The site on this target, a Salmonella enterica protein containing a prophage tail fiber N-terminal domain, posed a problem of mixed chemistry. Nonpolar side chains from its strands and a long helix lay among polar and acidic groups, so a binder had to cover greasy surface while accommodating the charges nearby. The starting design was a 67-residue minibinder that presented two helices to this surface.

Target sequence: MPVVISGVLKDGTGKPVQGCTVTLTARKNTATVIVNTVASENPDEAGRYSMNMEPGRYSVSLFTEGYPPSRVGDITVYEDSLPGTLNDFLGAVSEDDVRPDALKRFEDMVAEVARQTDEASRNATAAGQASGKAQTSANQAAESATAAANVAGAAAASATQAASSAASAESSAGTATT

Starting binder sequence: SRIQIQAKLGFLIELAQRTIRFLRRILRRRRRRRGGGGPPTPDERRIISLIRRYRRNLERLQALAAQ

Predicted starting complex, target first:
């Protein structure tokens, strides 16, 4: 019988994560369960998910549009597992989990997410700097285009004046030959 | 993405909090079994050291989440 895993997906500040795709991939046969967290203006519904899981071991990943999947961890669902949240299954703790190798694995995950956070910050800064430079260049191009248009307008006005003067001179020359 | 990173931070923070609560329960049980009082046993010192390490990592994770 399937086991219900449901709850609200929360970020590191405790806020619901809305519109996020949660993917659970069976390790044995790669069968995949896909669920999206609810996007809603109603705070009681924001970030909700619910899935029915068959017994097995699953790799859990998060997907957001435009980015590669990001692995969160693994869960095991037993035939007699009680319903619970995804974090209940991801965070199950026993006396075996306080061994030195479990701490090492946890610290490795902390180091990895710290690197990802640092990389995202550097990319955001670089993108901001590039955007600012592009805006400065666009402003300078617009100023140059305006200046060029003004010069072209002045040249056109001069050409019109020259043509009028030439026409006047020809008329005066015609009158004088009488 | 920032969304993916924040969700991972949420998971790791909860895992650390659950682990710390579990370790404190074990420590309390060990102290009660021996009658309390006196300095910590070597086993109790190991548990205290684990709690300290998980708390340190928890503080780091919370700082990353606040960025």
């Amino acid at each position: 019988m399937p086991v219900v895993i449901s709850g609200v997906l929360k970020d590191g500040t405790g806020k619901p994560v809305q519109g996020c795709t949660v993917t659970l991939t069976a390790r044995k046969n790669t069968a995949t369960v896909i669920v999206n967290t609810v996007a809603s203006e109603n705070p009681d519904e924001a970030g909700r998910y619910s899935m029915n899981m068959e017994p097995g071991r699953y790799s859990v990943s998060l997907f957001t549009e435009g980015y590669p999947p990001s692995r969160v961890g693994d869960i095991t669902v037993y035939e007699d597992s009680l319903p619970g949240t995804l974090n209940d299954f991801l965070g199950a703790v026993s006396e075996d989990d306080v061994r030195p190798d479990a701490l090492k694995r946890f610290e490795d995950m902390v180091a990895e997410v710290a690197r990802q956070t640092d990389e995202a910050s550097r990319n955001a800064t670089a993108a901001g700097q590039a955007s600012g430079k592009a805006q400065t260049s666009a402003n300078q191009a617009a100023e140059s285009a305006t200046a060029a248009a003004n010069v072209a307008g002045a040249a056109a006005a001069s050409a019109t004046q020259a043509a009028s003067s030439a026409a006047s001179a020809e008329s005066s020359a015609g009158t004088a030959t009488t | 993405s920032r969304i993916q990173i924040q969700a991972k931070l949420g998971f790791l923070i909860e895992l650390a909090q659950r682990t710390i609560r579990f370790l404190r329960r074990i420590l309390r049980r060990r102290r009660r079994r021996r009658g309390g009082g006196g300095p910590p046993t070597p086993d109790e010192r190991r548990i205290i050291s684990l709690i300290r390490r998980y708390r340190r990592n928890l503080e780091r994770l919370q700082a990353l989440a606040a960025q």

Nothing was measured in the lab: every structure and every outcome came from computational prediction. Each candidate carried one binder mutation and was compared with the incumbent, the best design up to that point.

## Candidate 1: Leu15 to Met

The binder bearing Leu15 to Met was predicted to engage the target about as tightly as the incumbent, here the starting design. On the first helix, leucine had rested against the target's Gly91 and Phe106, whereas methionine lay against Leu90. One nonpolar contact apparently substituted for another, and leucine stayed.

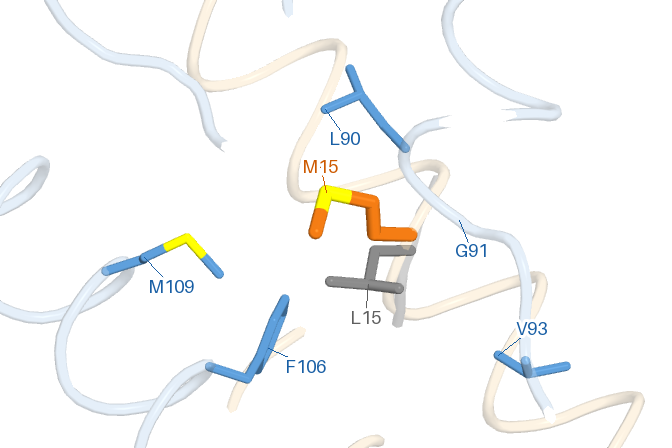
Binder Leu15 to Met near target Leu90, Gly91 and Phe106, with the old side chain gray, the new one orange and target residues blue. These views use one predicted model apiece and draw its polar contacts as dashes; some don't hold up in repeat predictions, and the text doesn't count them.

## Candidate 2: Arg53 to Tyr

Introducing Arg53 to Tyr lowered the binder's predicted affinity. This second-helix arginine had touched the target's Leu103 and formed a salt bridge with Glu107. Tyrosine kept Leu103 and reached Phe106, but offered Glu107 only a neutral hydrogen bond, while binder Asn57 lost its own bond to that glutamate. The added surface probably could not repay the weakened polar pairing, and arginine was retained.

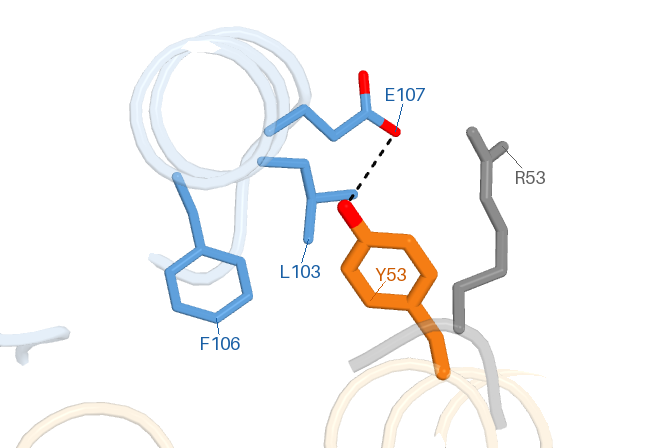
Binder Arg53 to Tyr, with target Leu103, Phe106 and Glu107.

## Candidate 3: Ala7 to Ile

Judged against the incumbent, the Ala7 to Ile variant's modelled hold on the target was firmer. Alanine, early in the first helix, had only grazed the target. Isoleucine reached into a cluster formed by the target's Leu9, Val17, Cys20 and Leu62, suggesting that it filled nonpolar space a methyl group had left open. This candidate became the incumbent.

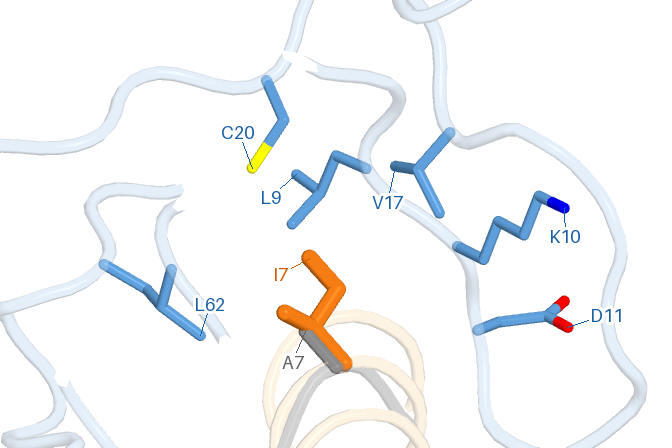
Binder Ala7 to Ile, with target Leu9, Val17, Cys20 and Leu62.

## Candidate 4: Glu14 to Asp

Glu14 to Asp improved predicted affinity for the target. Both acids, midway along the first helix, touched the target's Asn87 and hydrogen-bonded to it, so the contacts did not explain the gain. A shorter side chain may give up less freedom in making the same bond, but that was conjecture. Asp14 was carried forward alongside Ile7.

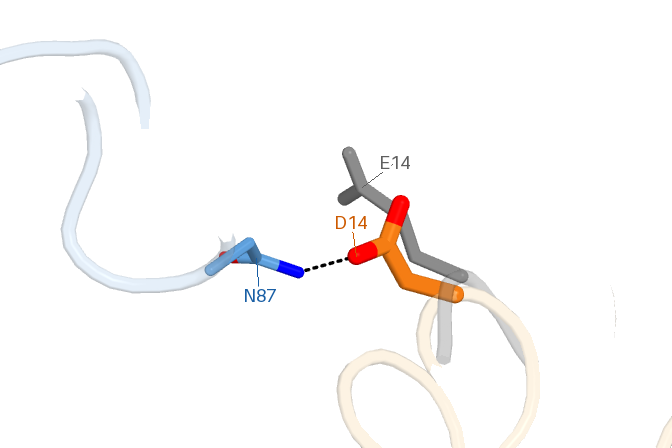
Binder Glu14 to Asp, with target Asn87.

## Candidate 5: Phe22 to Tyr

With Phe22 to Tyr, the binder was expected to engage the target as tightly as the incumbent did. The first-helix phenylalanine had lain across the target's Val93, Ser94, Glu95 and Val98. Tyrosine kept Val93 and Ser94, and binder Arg29 lost its salt bridge to Glu95. Those peripheral contacts seemed to matter little, and the hydroxyl found no hydrogen-bond partner on the target. Phenylalanine remained.

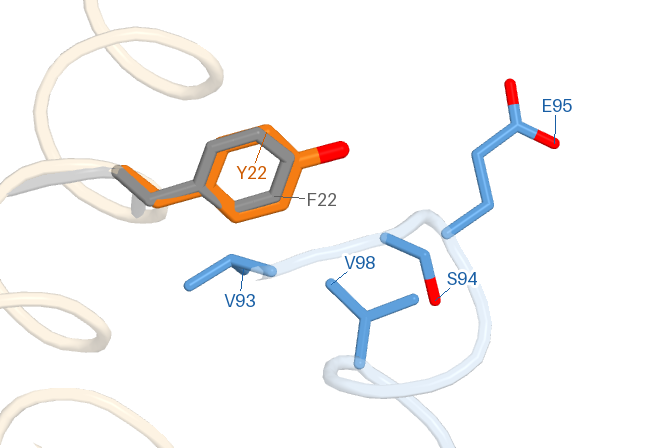
Binder Phe22 to Tyr, with target Val93, Ser94, Glu95 and Val98.

## Candidate 6: Thr19 to Lys

Introducing Thr19 to Lys raised the binder's computed affinity. From the first helix, threonine had scarcely reached the target's Val93. The longer lysine extended to Asp97 and formed a salt bridge, and binder Phe22 also came against that aspartate. Giving the acid a positive partner was the likely benefit, and Lys19 joined Ile7 and Asp14 in the incumbent.

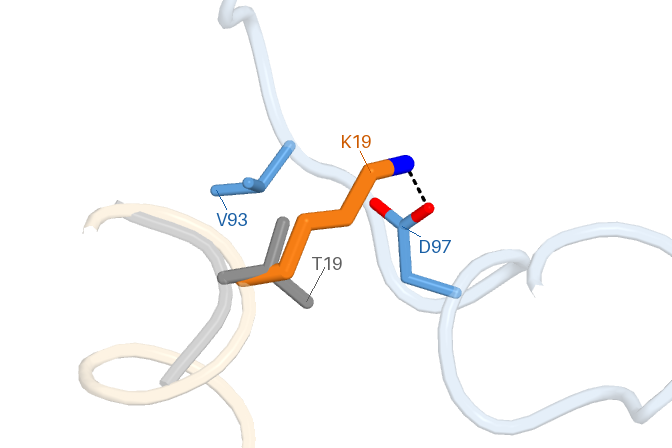
Binder Thr19 to Lys, with target Val93 and Asp97.

## Candidate 7: Arg60 to Ile

The Arg60 to Ile variant's predicted hold was neither firmer nor looser than the incumbent's. Arginine, on the second helix, had leaned on the target's Val110 without forming a salt bridge, and isoleucine only brushed that valine. The contact appeared dispensable, and the mutation was not kept.

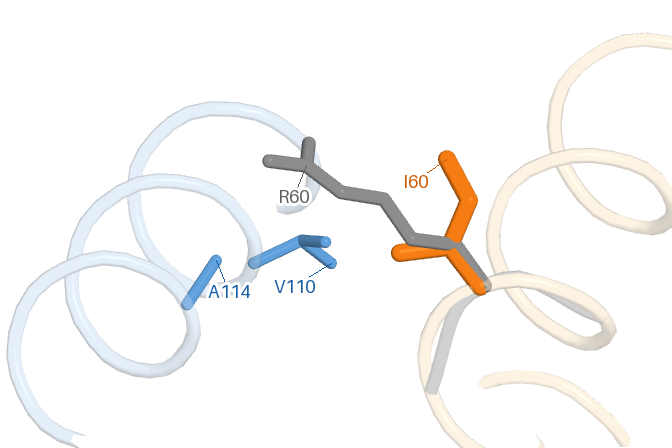
Binder Arg60 to Ile, with target Val110 and Ala114.

## Candidate 8: Leu12 to Met

Leu12 to Met left computed affinity essentially as it was. Leucine, on the first helix, had met Met109 and Val113 of the target's long helix, and methionine extended that contact to Phe106 and Val110. Touching more residues brought no advantage, perhaps because leucine already covered the patch adequately. The incumbent stood.

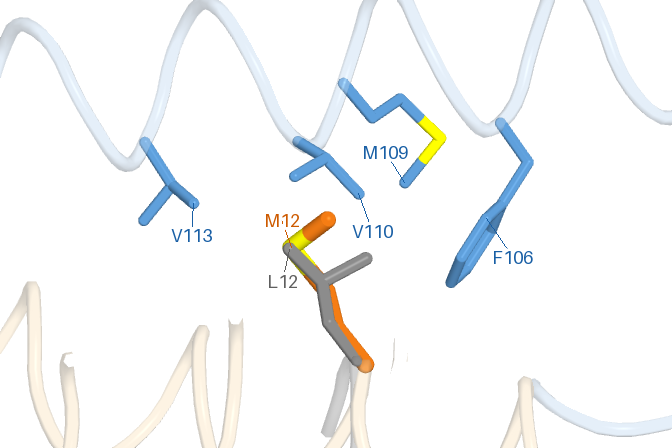
Binder Leu12 to Met, with target Phe106, Met109, Val110 and Val113.

## Candidate 9: Gln67 to Ser

The binder bearing Gln67 to Ser was modelled as engaging the target about as tightly as the incumbent. At the binder's C-terminus, glutamine had skimmed the target's Thr117 and Ser121, and serine skimmed only Thr117. There was probably little interaction to lose, and glutamine stayed.

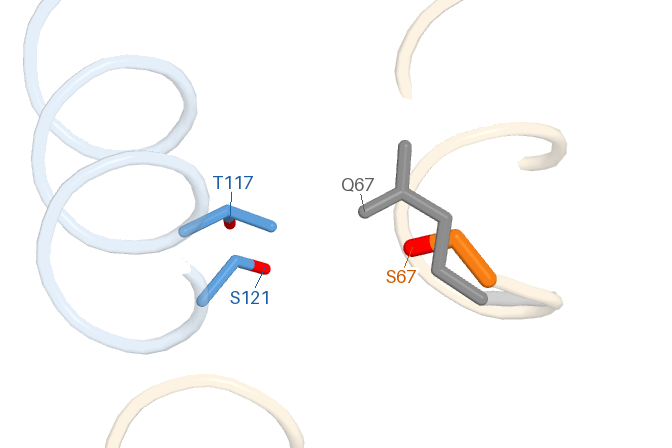
Binder Gln67 to Ser, with target Thr117 and Ser121.

## Candidate 10: Arg18 to His

Introducing Arg18 to His lowered predicted affinity. The first-helix arginine had lain along the target's Asn87, Asp88 and Gly91, forming a salt bridge with Asp88. Histidine, shorter and mostly neutral, made only glancing contact, and binder Gln4 also lost its hydrogen bond to the backbone of target Leu62. Losing the ion pair and its surrounding contacts plausibly caused the decline, and arginine was retained.

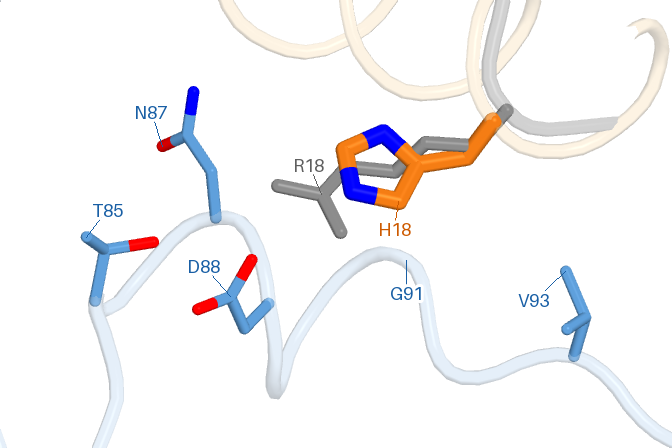
Binder Arg18 to His, with target Asn87, Asp88 and Gly91.

## Candidate 11: Lys8 to His

Judged against the incumbent, the Lys8 to His variant's computed hold was about the same. Lysine had hydrogen-bonded from the first helix to the target's Ser70 and Gln116, whereas the histidine ring settled against Val72 and Val113. Nonpolar contact seemed to offset the lost bonds, and lysine remained.

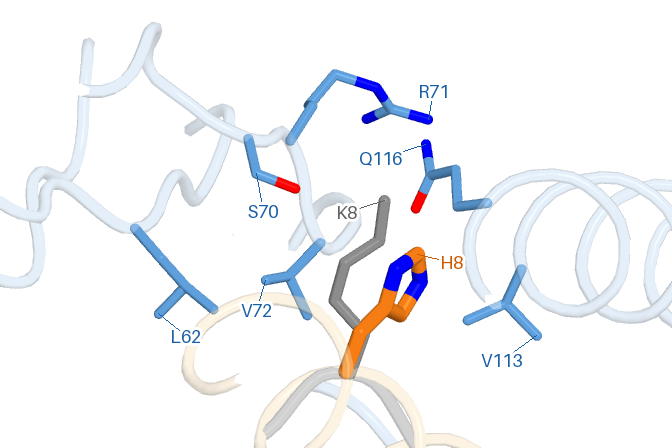
Binder Lys8 to His, with target Ser70, Val72, Val113 and Gln116.

## Candidate 12: Leu61 to Phe

Leu61 to Phe sharply weakened predicted affinity. Both side chains, on the second helix, met the target's Phe106 and Val110, so the local contacts alone did not explain the drop. Farther away, binder Gln4 lost its contact and backbone hydrogen bond with target Leu62, and binder Phe22 left Glu95. The bulkier ring may have fitted poorly and shifted the binder. Leucine was kept.

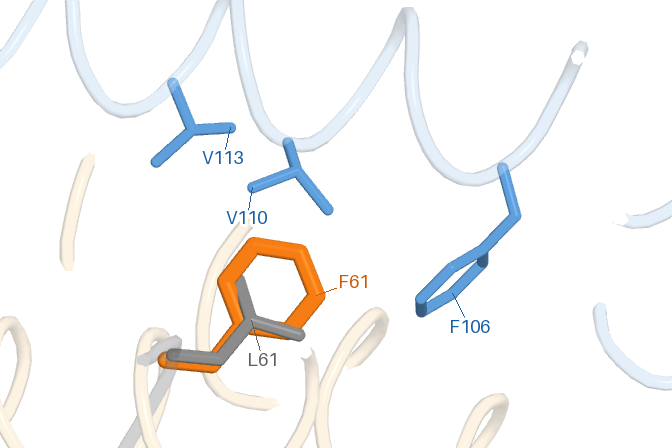
Binder Leu61 to Phe, with target Phe106, Val110 and Val113.

## Candidate 13: Leu64 to Met

With Leu64 to Met, the binder was predicted to engage the target as tightly as the incumbent did. Near the end of the second helix, both residues rested on the target's Ala114 and Thr117. These small side chains apparently accepted either nonpolar shape, and the incumbent was unchanged.

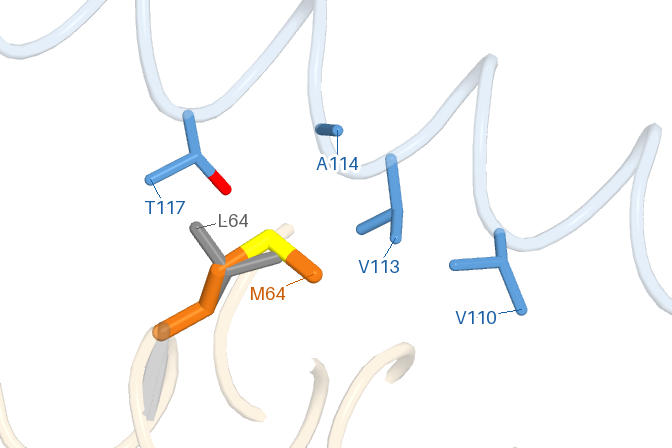
Binder Leu64 to Met, with target Ala114 and Thr117.

## Candidate 14: Arg2 to Leu

Introducing Arg2 to Leu kept modelled affinity about level. At the start of the first helix, arginine had hovered at the edge of the target's Thr117, Ala120 and Ser121, and leucine grazed only Ala120. Neither seemed close enough for its chemistry to matter, so arginine stayed.

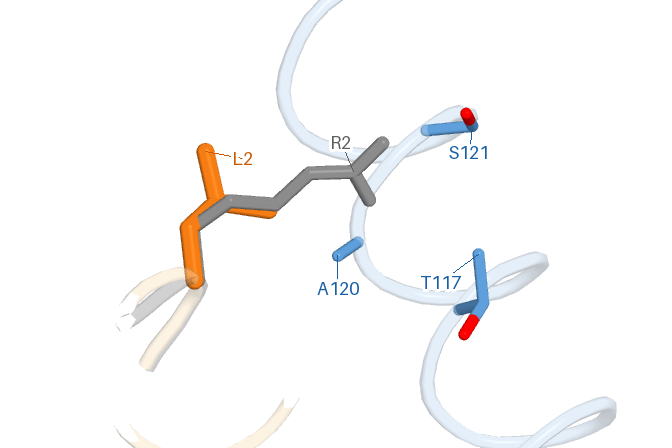
Binder Arg2 to Leu, with target Thr117, Ala120 and Ser121.

## Candidate 15: Ile26 to Glu

The Ile26 to Glu variant's expected hold was neither firmer nor looser than the incumbent's. Isoleucine, late in the first helix, had touched the target's Val98. Glutamate gave up that contact and placed a negative charge near Glu95, yet carried no clear penalty, perhaps because water could screen the charges at this edge. It was not adopted.

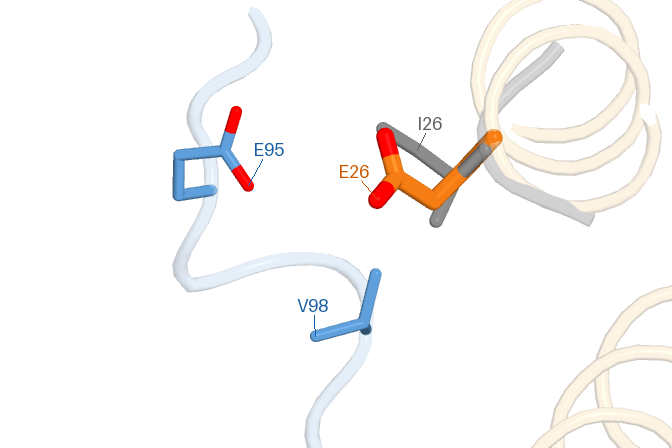
Binder Ile26 to Glu, with target Glu95 and Val98.

## Candidate 16: Arg18 to Glu

Arg18 to Glu weakened predicted affinity for the target. The salt bridge to the target's Asp88 gave way to two neighboring negative charges, and binder Phe11 lost contact with target Leu86. Repulsion may have contributed, but histidine had also fared worse here, so the simplest shared explanation was the loss of arginine's reach and positive charge. Arginine again remained.

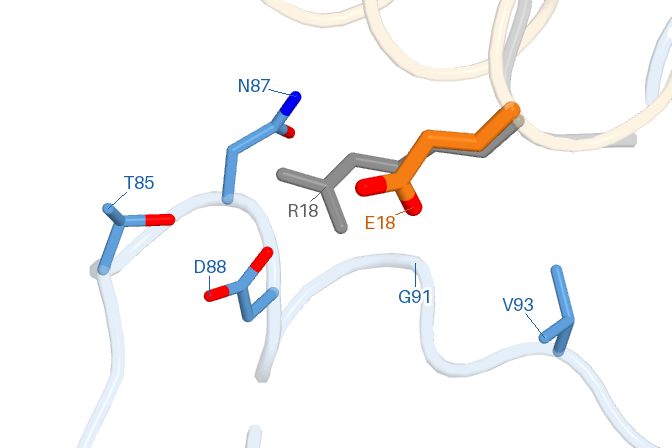
Binder Arg18 to Glu, with target Asn87, Asp88 and Gly91.

## Candidate 17: Leu61 to Lys

The binder bearing Leu61 to Lys was predicted to engage the target far less tightly than the incumbent. Lysine kept leucine's contact with the target's Val110 but lost Phe106, and binder Asn57 no longer hydrogen-bonded to Glu107. A charge probably suited this nonpolar patch poorly. Since phenylalanine had also been costly, the position seemed to need leucine's size and shape as well as its hydrophobicity. Leucine stayed.

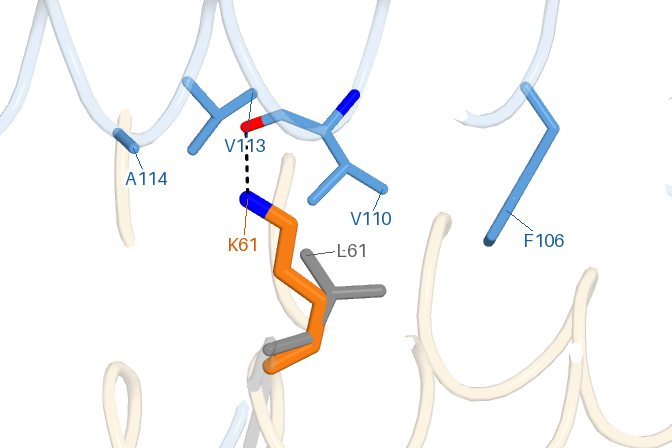
Binder Leu61 to Lys, with target Phe106 and Val110.

## Candidate 18: Leu15 to Val

Introducing Leu15 to Val left the binder's computed affinity about the same. Valine kept leucine's contact with the target's Phe106 and exchanged Gly91 for Leu90, while binder Lys19 gained a hydrogen bond to the backbone of target Ala92. Together with the methionine result, this suggested tolerance for nonpolar side chains of differing shape. The mutation was not carried forward.

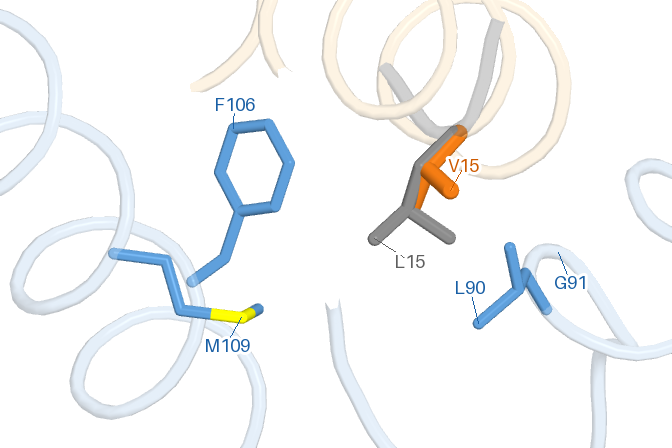
Binder Leu15 to Val, with target Leu90, Gly91 and Phe106.

## The final design

The best design overall was candidate 6, which combined Ala7 to Ile, Glu14 to Asp and Thr19 to Lys. It was predicted to bind far better than the starting design, and its interface was modelled with confidence.

Final binder sequence: SRIQIQIKLGFLIDLAQRKIRFLRRILRRRRRRRGGGGPPTPDERRIISLIRRYRRNLERLQALAAQ

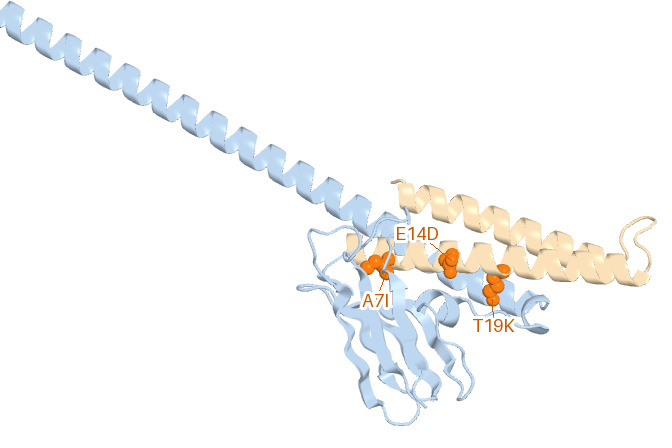
The whole final complex, with the target pale blue, the binder pale orange and the side chains that differ from the start as orange spheres.

The predictions favored a closely fitted nonpolar core. Binder position 7 did better with isoleucine filling the cluster of target Leu9, Val17, Cys20 and Leu62, and position 61 needed leucine against target Phe106 and Val110. Binder positions 12, 15 and 64 accepted the other nonpolar residues tried, without gain. Binder Gln4, Phe11 and Tyr54 also made substantial modelled contacts, but their importance went untested.

Around that core, the predictions favored long, positive side chains paired with the target's acids: binder Arg18 with Asp88, Lys19 with Asp97 and Arg53 with Glu107. At binder position 14, aspartate was preferred to glutamate opposite target Asn87. The substitutions tried at binder positions 2, 8, 22, 26, 60 and 67 made little difference. The changes to avoid, on this computed evidence, were giving up the salt bridges at binder positions 18 and 53 and, above all, putting an aromatic ring or a charge at position 61.